# Reading a minibinder's interface with a streptococcal DNA polymerase

The target is a DNA-directed DNA polymerase from Streptococcus, possibly just one domain of it.

Target sequence: MAHKEKLTFDSGVFEALLLKSNYDFSEILKNIAFLKSYKKDGHITTDDINQAIPKTLQDNIFDLTQFVLNGKIDEARELIRDLRLQGEDEIKLIAIMLGQFRMFLQVSILASQGKNEQQTVTALSDYLGRRVNPYQVKFALRDSRTLSMPFLKKALAVLIETDYAIKTGTYDKAYLFDIAILKIAHEHH

Starting binder, a 64-residue minibinder: MSPFERFLERTARPLRTAAEVEQRMRDFLAFLADEAIDEDDDEDMADYAFELAELLLRYREEER

This is the structural model for those sequences.
């Protein structure tokens, strides 16, 4: 290929790839390989990341959580409907939401102890025995600034109860998930 | 020496600013796009990616 160029990357592309790949390095490599064939001029922007790499389920659940926390219930319902049409399972959706709200509570506790962002990453990494995603911590700190600990504890209780109810098969899981979303939105409001 | 180890040698300069970390991140992406990657280095490369991300966040906070 006489005119094959090395890839060049805008500022912020590395961060976007980490987020889009949910910090799975094998996914980062797959996405880079795809971008080589996607952009003929070899210049990769954050817009290219957004257009060429599909939203992950984690990204969709992050958006869902934002709709719920901001009281955008119609948008939340539309997103849930879209995820169901894509074949996503409520058990998986709840597990991801539990992880997000658990992180909110964890960073809120550490912030109440006076820890900054870097100290929070270190403390969580030490507690979990593994390196935590520093961008996940950054966004959790940003988003948790307006959330009270009583709300976070109640939201977690709703998600834990919903997870249990879905796994025991007592009620329709789509119904249980929708009710959980409404309960969290109502409690926050 | 693996391609990743050669990358580390040619980029051994200390990183002192957020802008330098951002440039290193772009250099690392270019490396990942251009080189035949050794599977045995996957964990080391993942750790390196996280170290760059943590360093960037630290320098941005310090430079605010």
């Amino acid at each position: 290929m006489a005119h094959k160029e090395k890839l060049t990357f805008d500022s912020g592309v590395f961060e976007a790839l980490l987020l889009k790949s949910n910090y799975d390095f094998s996914e980062i490599l797959k996405n880079i390989a795809f971008l080589k064939s996607y952009k003929k001029d070899g210049h990769i922007t954050t817009d290219d990341i957004n257009q060429a790499i599909p939203k992950t389920l984690q990204d969709n659940i992050f958006d869902l959580t934002q709709f719920v926390l901001n009281g955008k219930i119609d948008e939340a319902r539309e997103l849930i409907r879209d995820l169901r049409l894509q074949g996503e399972d409520e058990i998986k959706l709840i597990a991801i939401m539990l992880g997000q709200f658990r992180m909110f509570l964890q960073v809120s506790i550490l912030a109440s102890q006076g820890k900054n962002e870097q100290q929070t990453v270190t403390a969580l990494s030490d507690y979990l025995g593994r390196r935590v995603n520093p961008y996940q911590v950054k966004f959790a700190l940003r988003d948790s600034r307006t959330l009270s600990m009583p709300f976070l504890k109640k939201a977690l209780a709703v998600l834990i109860e919903t997870d249990y109810a879905i796994k025991t098969g007592t009620y329709d899981k789509a119904y249980l998930f929708d009710i959980a979303i409404l309960k969290i939105a109502h409690e926050h409001h | 020496m693996s391609p990743f180890e050669r990358f580390l040698e040619r980029t051994a300069r200390p990183l002192r600013t957020a802008a330098e970390v951002e440039q290193r991140m772009r250099d690392f992406l270019a490396f990942l796009a251009d080189e035949a990657i050794d599977e045995d280095d996957d964990e080391d490369m993942a750790d390196y990616a996280f170290e760059l991300a943590e360093l960037l966040l630290r320098y941005r906070e310090e430079e605010r």

The target's site spans helices and loops. It includes a hydrophobic surface (F9, V13, F14, F25, L29, I32), the acidic E15, and a stretch from R131 to K138. The binder faces it with its second and third helices.

Nothing here is measured: all structures and binding effects are computed. Each variant is compared with the parent sequence, the best design up to that point.

## Variant 1

We change F to E at position 50, where the binder's ring rests against target R131. Is there any binding penalty?

Prediction: Yes, a penalty. E50 only grazes R131, and binder E54 loses its salt bridge to that arginine. The glutamate apparently gives up packing without replacing it.

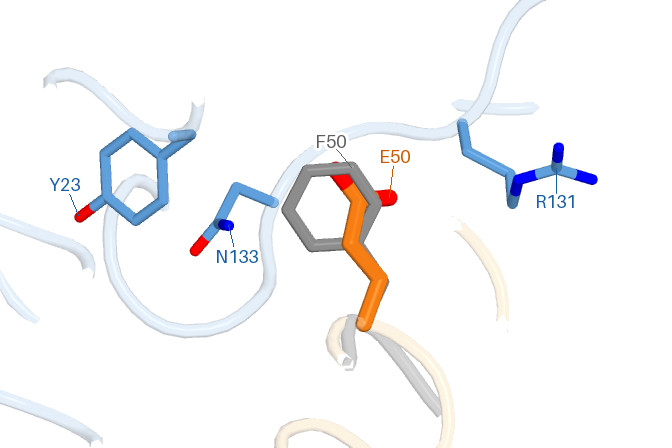
F to E at position 50 beside target Y23, R131 and N133, with the old side chain gray, the new one orange and target residues blue. In every panel, a dashed line is a polar contact in that particular model; the discussion ignores those that don't recur across predictions.

## Variant 2

We change L to F at position 29 and R to Y at position 60. The leucine contacts target F9, V13 and F14; the arginine pairs with target E15, near the like-charged K138. Would you order this variant as a better binder?

Prediction: No, binding drops sharply, with no reliable placement on the target. Crowding at 29 or the lost charge pair could be responsible.

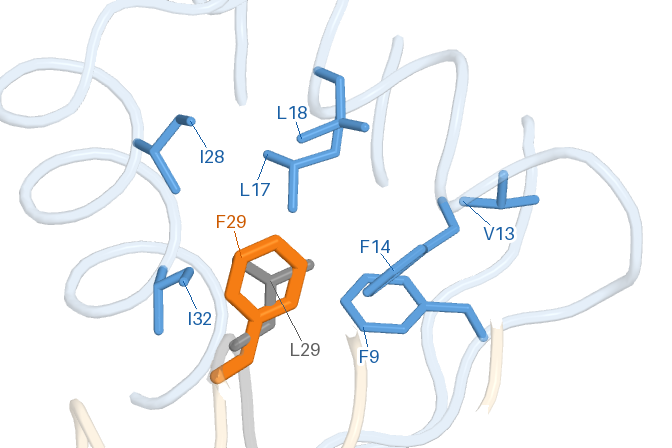
L to F at position 29 among target residues including F9, V13 and F14.

## Variant 3

We change L to E at position 29, E to A at position 54 and R to A at position 58. The old residues touch, respectively, target F9, V13 and F14; R131, by a salt bridge, and P134; and Q118. Would this variant lose its grip?

Prediction: Yes, its grip loosens greatly, and its position is uncertain. Burying a charge among hydrophobic residues is usually costly, though the alanines may contribute.

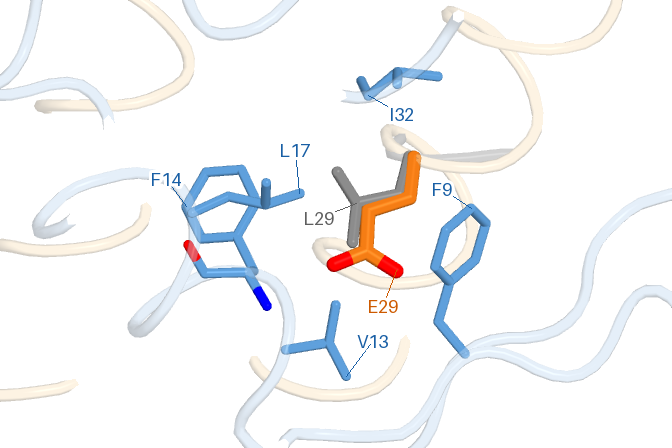
L to E at position 29, overlaid on the parent's pose near target F9, V13 and F14.

## Variant 4

We change R to Y at position 26, R to N at position 58 and Y to L at position 59. The arginines lie against target F9 and Q118, respectively; the tyrosine has no consistent contact. Might we expect poorer binding?

Prediction: Yes, much poorer. No dependable bound arrangement emerges, so we cannot tell which substitution matters.

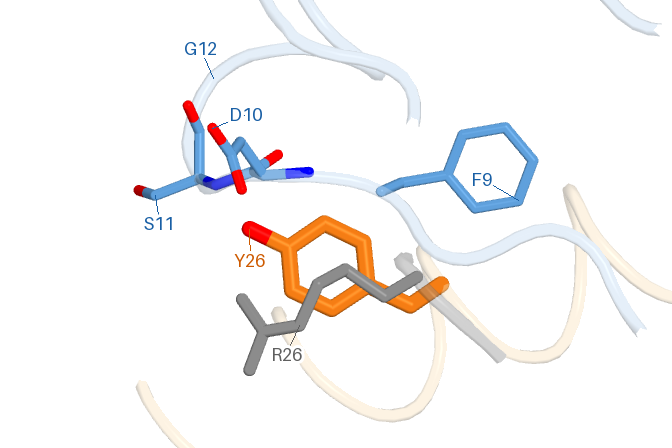
R to Y at position 26 beside target F9, D10, S11 and G12.

## Variant 5

We change L to F at position 32, which nestles against target F25, L29 and I32. Is the target held more firmly?

Prediction: No, far less firmly. The ring keeps the same partners. Binder I37 reaches target L29 and binder D47 gains a backbone hydrogen bond with target R131, while binder E54 loses its salt bridge. The contacts hardly explain so large a drop; perhaps the bulk disturbs the fit.

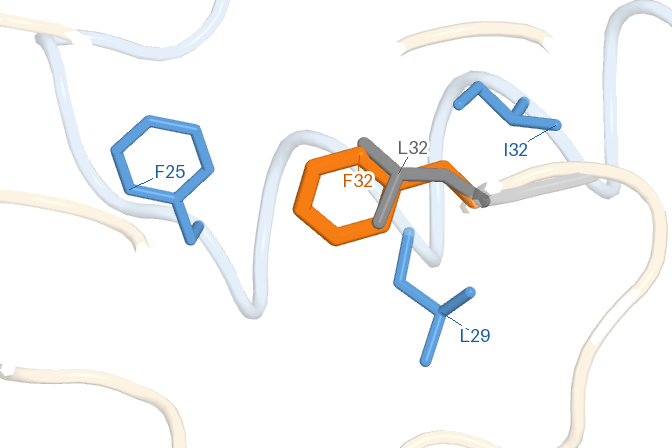
L to F at position 32 with target F25, L29 and I32.

## Variant 6

We change D to A at position 42, R to L at position 60 and E to R at position 61. Binder D42 brushes target F25 and L29, R60 pairs with target E15, and E61 skims target Q118. Any penalty here?

Prediction: Yes, a heavy one, and no convincing complex forms. Both variants replacing R60 fare badly, but neither isolates it.

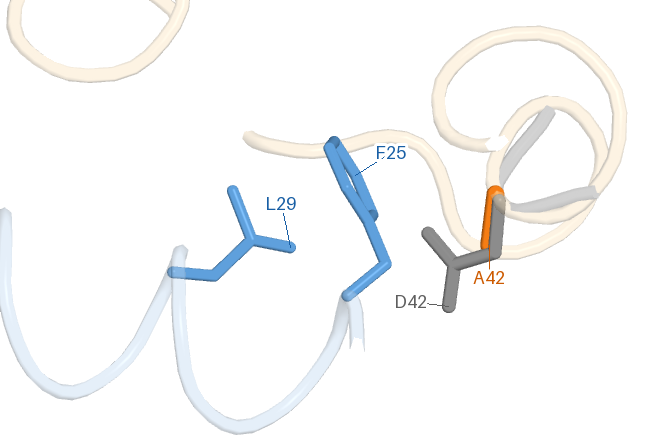
D to A at position 42, overlaid on the parent's pose near target F25 and L29.

## Variant 7

We change M to Q at position 25 and A to S at position 53. The methionine touches target F14, and the alanine target P134 and Y135. Should we order this one expecting better binding or worse?

Prediction: Better; binding improves. Binder Q25 keeps the F14 contact, and both new side chains hydrogen-bond to target E15. Satisfying that carboxylate plausibly outweighs some packing lost by binder F28, L57 and R58, though neither substitution is tested alone. This becomes the parent sequence.

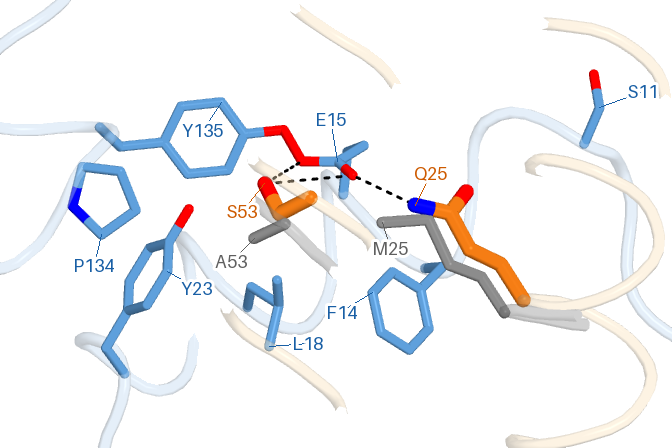
A to S at position 53 and M to Q at position 25, with target residues including F14, E15 and Y135.

## Variant 8

We change Q to M at position 25, F to E at position 50 and S to L at position 53. Binder Q25 touches target F14, Q25 and S53 both bond to target E15, and F50 now lies against target Y23. Does the grip loosen?

Prediction: Yes, greatly. Binder M25 still touches F14, E50 forms a salt bridge with target R131, and L53 meets target L18 and Y135. Binder R60 pairs with E15 again, but the hydrogen bonds from 25 and 53 vanish, which may be the greater cost.

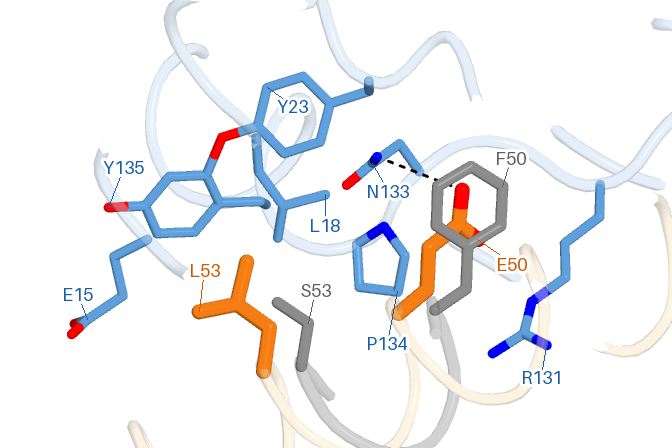
S to L at position 53 and F to E at position 50, with target residues including E15, L18, R131 and Y135.

## Variant 9

We change A to I at position 49, where a methyl group meets target F14. Might this bind more poorly?

Prediction: Yes, far more poorly. The isoleucine reaches target F14, L18 and F25, but binder F28 loses target F14 and binder L56 loses target E15. The larger side chain may wedge the surfaces apart.

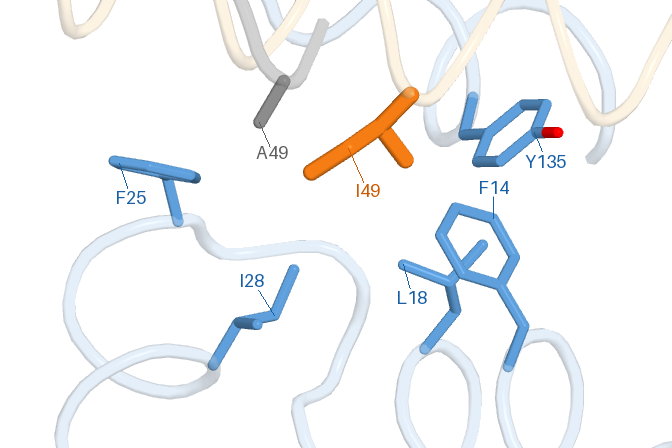
A to I at position 49 among target residues including F14, L18 and F25.

## Variant 10

We change R to L at position 26, which now lies along target F9, D10 and S11. Does that secure the target more firmly?

Prediction: No, much less firmly, with no trustworthy binding position. This substitution stands alone, suggesting that arginine's reach and charge suit this acidic loop.

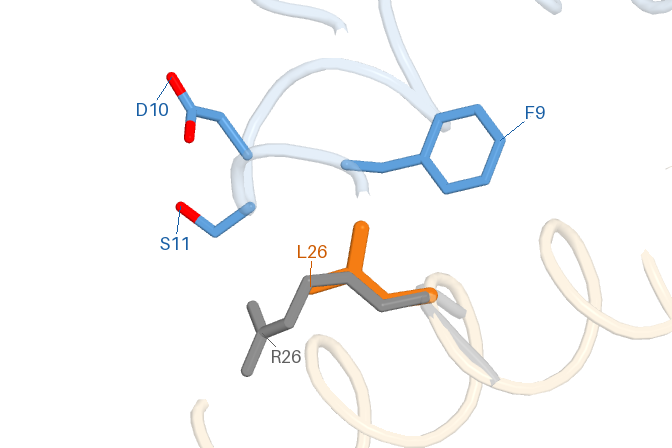
R to L at position 26, overlaid on the parent's pose near target F9, D10 and S11.

## Variant 11

We change D to L at position 34 and M to F at position 45. The aspartate grazes target K6, and the methionine rests on target F25. Do we pay a penalty?

Prediction: Yes, a large one, and the binder's placement is unresolved. Leucine may suit the lysine poorly, or the rigid ring may crowd F25.

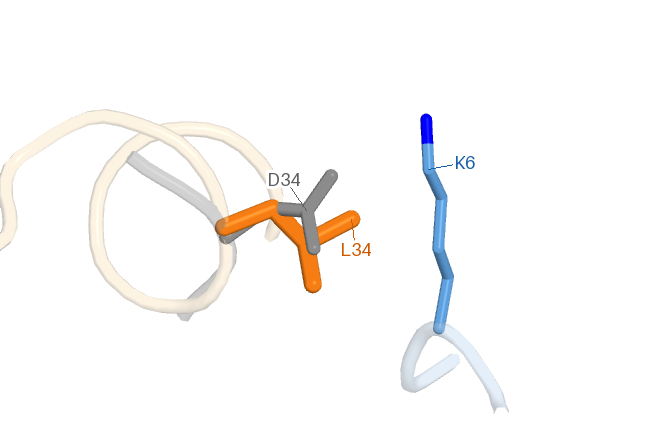
D to L at position 34, overlaid on the parent's pose near target K6.

## Variant 12

We change L to A at position 32 and A to T at position 46. The leucine contacts target F25, L29 and I32, and the alanine target F25. Is this worth ordering over the parent?

Prediction: No, binding drops. Binder A32 scarcely reaches its former partners, and T46 only brushes target Y23 and F25. New packing elsewhere apparently fails to compensate for the thinner hydrophobic contact.

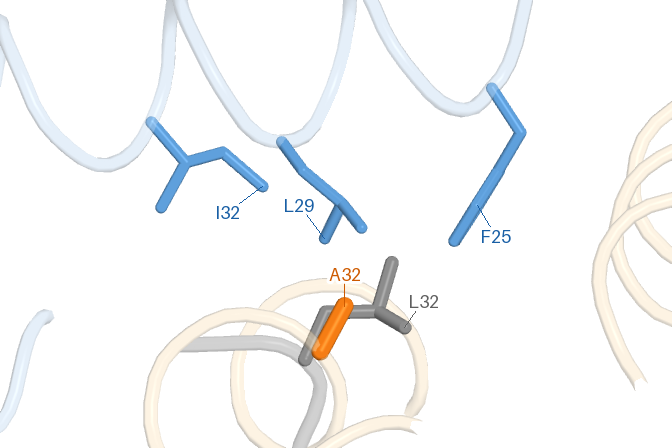
L to A at position 32 with target F25, L29 and I32.

## Variant 13

We change A to V at position 49, again facing target F14. Would the binder lose grip?

Prediction: Yes, severely. It adopts a different pose, in which V49 has no lasting target contact. Together with the isoleucine result, this suggests little room for a branched side chain.

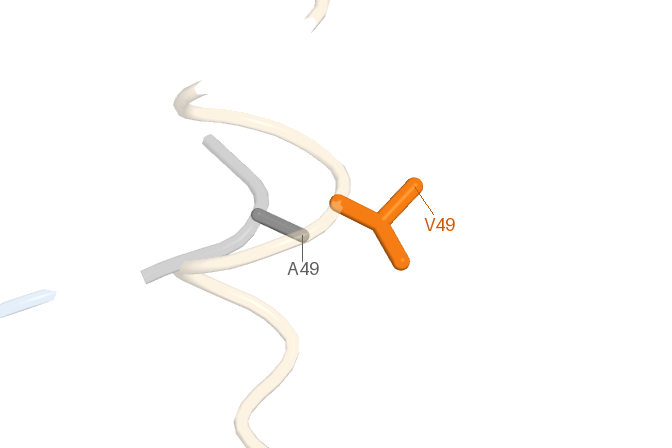
A to V at position 49, with the old binder overlaid on the new pose and no target residue close enough to draw.

## Variant 14

We change L to H at position 56, which lies against target E15. Should we expect poorer binding?

Prediction: No, it should bind better. Binder H56 hydrogen-bonds to target Y135. Binder S53 gains a hydrogen bond to target N133 and contact with P134, and binder F50 meets N133, although binder F28 loses target F14. A polar ring seems to suit these polar neighbors better than leucine. This is our new parent sequence.

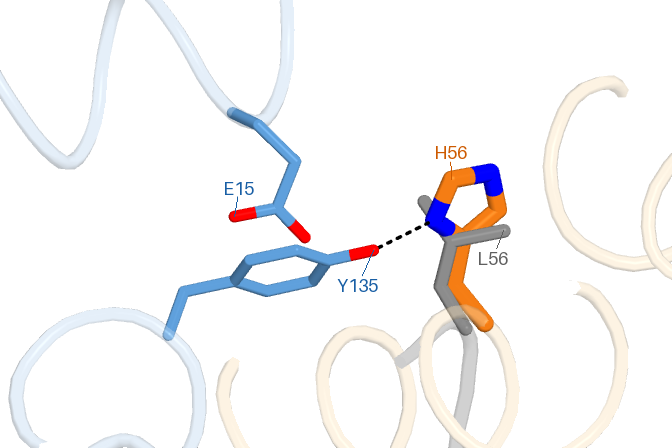
L to H at position 56 with target E15 and Y135.

## Variant 15

We change Q to D at position 25, F to K at position 28 and A to K at position 46. Binder Q25 touches target F14 and bonds to E15, F28 skims target F14, and A46 meets target F25. Is the hold any firmer?

Prediction: No, it is far weaker, with no settled pose. Aspartate could repel E15, and the lysines bring charge to a hydrophobic surface; any could contribute.

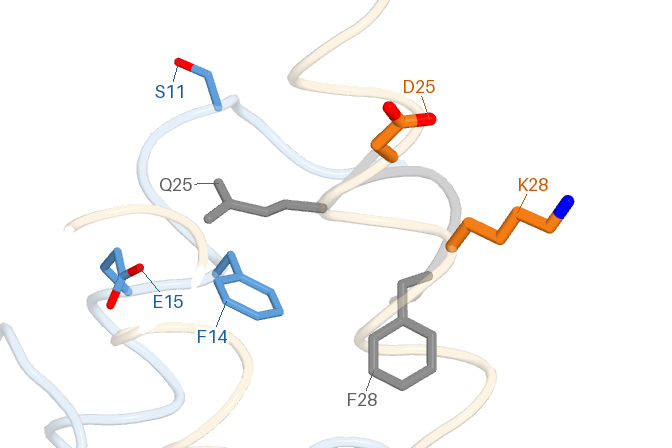
Q to D at position 25 and F to K at position 28, overlaid on the parent's pose near target S11, F14 and E15.

## Variant 16

We change M to I at position 45, L to I at position 57 and E to L at position 62. Binder M45 touches target F25, L57 touches target P134, Y135 and K138, and E62 has no regular partner. Does this carry a penalty?

Prediction: Yes, a steep one. Binder I45 keeps F25, I57 retains only K138, and L62 remains unengaged. The pose shifts, and binder A46 loses target F25. Isoleucine's branching near the backbone may unsettle how this helix sits.

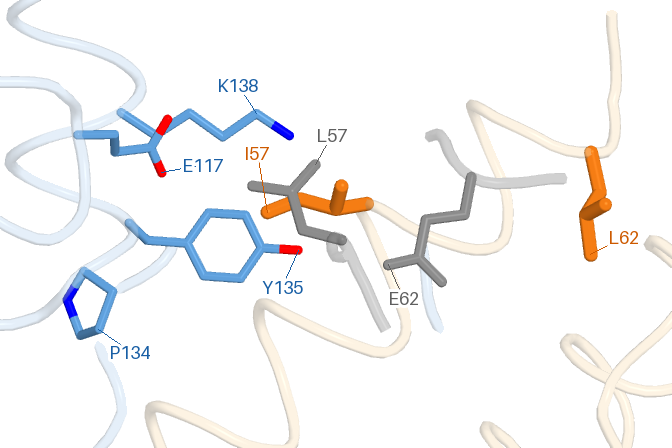
L to I at position 57 and E to L at position 62, with target E117, P134, Y135 and K138.

## Variant 17

We change D to N at position 34, D to E at position 42 and F to N at position 50. Binder D34 now forms a salt bridge with target K6, D42 brushes target F25 and L29, and F50 contacts target L18, Y23 and R131 through N133. Would you order it as a better binder?

Prediction: Yes, binding improves. Binder N34 still touches K6 and hydrogen-bonds to the backbone of target L7. The longer E42 settles against F25 and L29. N50 hydrogen-bonds to N133 and the R131 backbone, perhaps replacing the ring's packing in a way glutamate does not. The substitutions share the credit, and all carry forward.

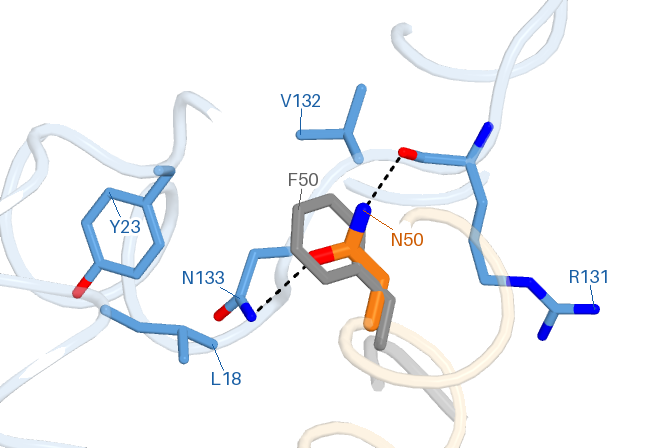
F to N at position 50 with target L18, Y23, R131, V132 and N133.

## What the predictions favor

The best design overall is variant 17, combining the substitutions of variants 7, 14 and 17. It is predicted to bind far better than the start, with a confidently modelled interface.

Final sequence: MSPFERFLERTARPLRTAAEVEQRQRDFLAFLANEAIDEDDEEDMADYANELSELHLRYREEER

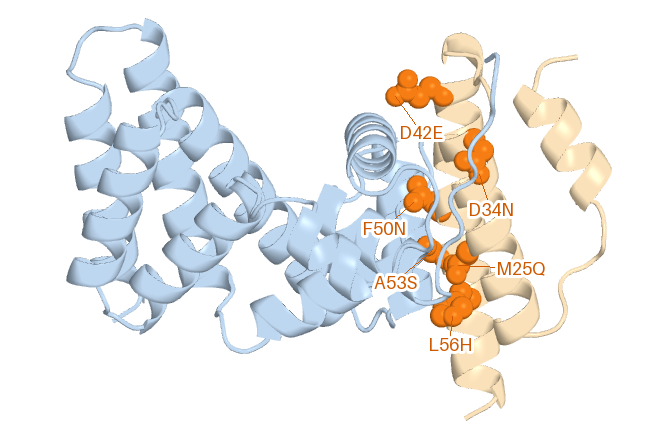
The final complex, with the target pale blue, the binder pale orange and side chains that differ from the start as orange spheres.

The predictions favor a closely fitted hydrophobic center. Binder L29 covers target F9, V13 and F14, while binder L32, M45, A46 and A49 gather around target F25. Leucine suits position 32, and position 49 favors small alanine. Binder R26 follows the target loop from F9 to S11, and binder L57 rests on target P134 and Y135.

Around that center, they favor hydrogen-bonding side chains: binder Q25 and S53 for target E15, H56 for target Y135, N50 for target R131 and N133, and N34 for the target's L7 backbone. Binder E54 supplies a salt bridge to target R131. Of the polar substitutions kept, only H56 is tested alone.

They disfavor branching at binder position 49, phenylalanine at 32, leucine at 26 and glutamate at 50. Less certainly, because those substitutions come in groups, they also warn against placing charge at 28, 29 or 46, against the hydrophobic surface.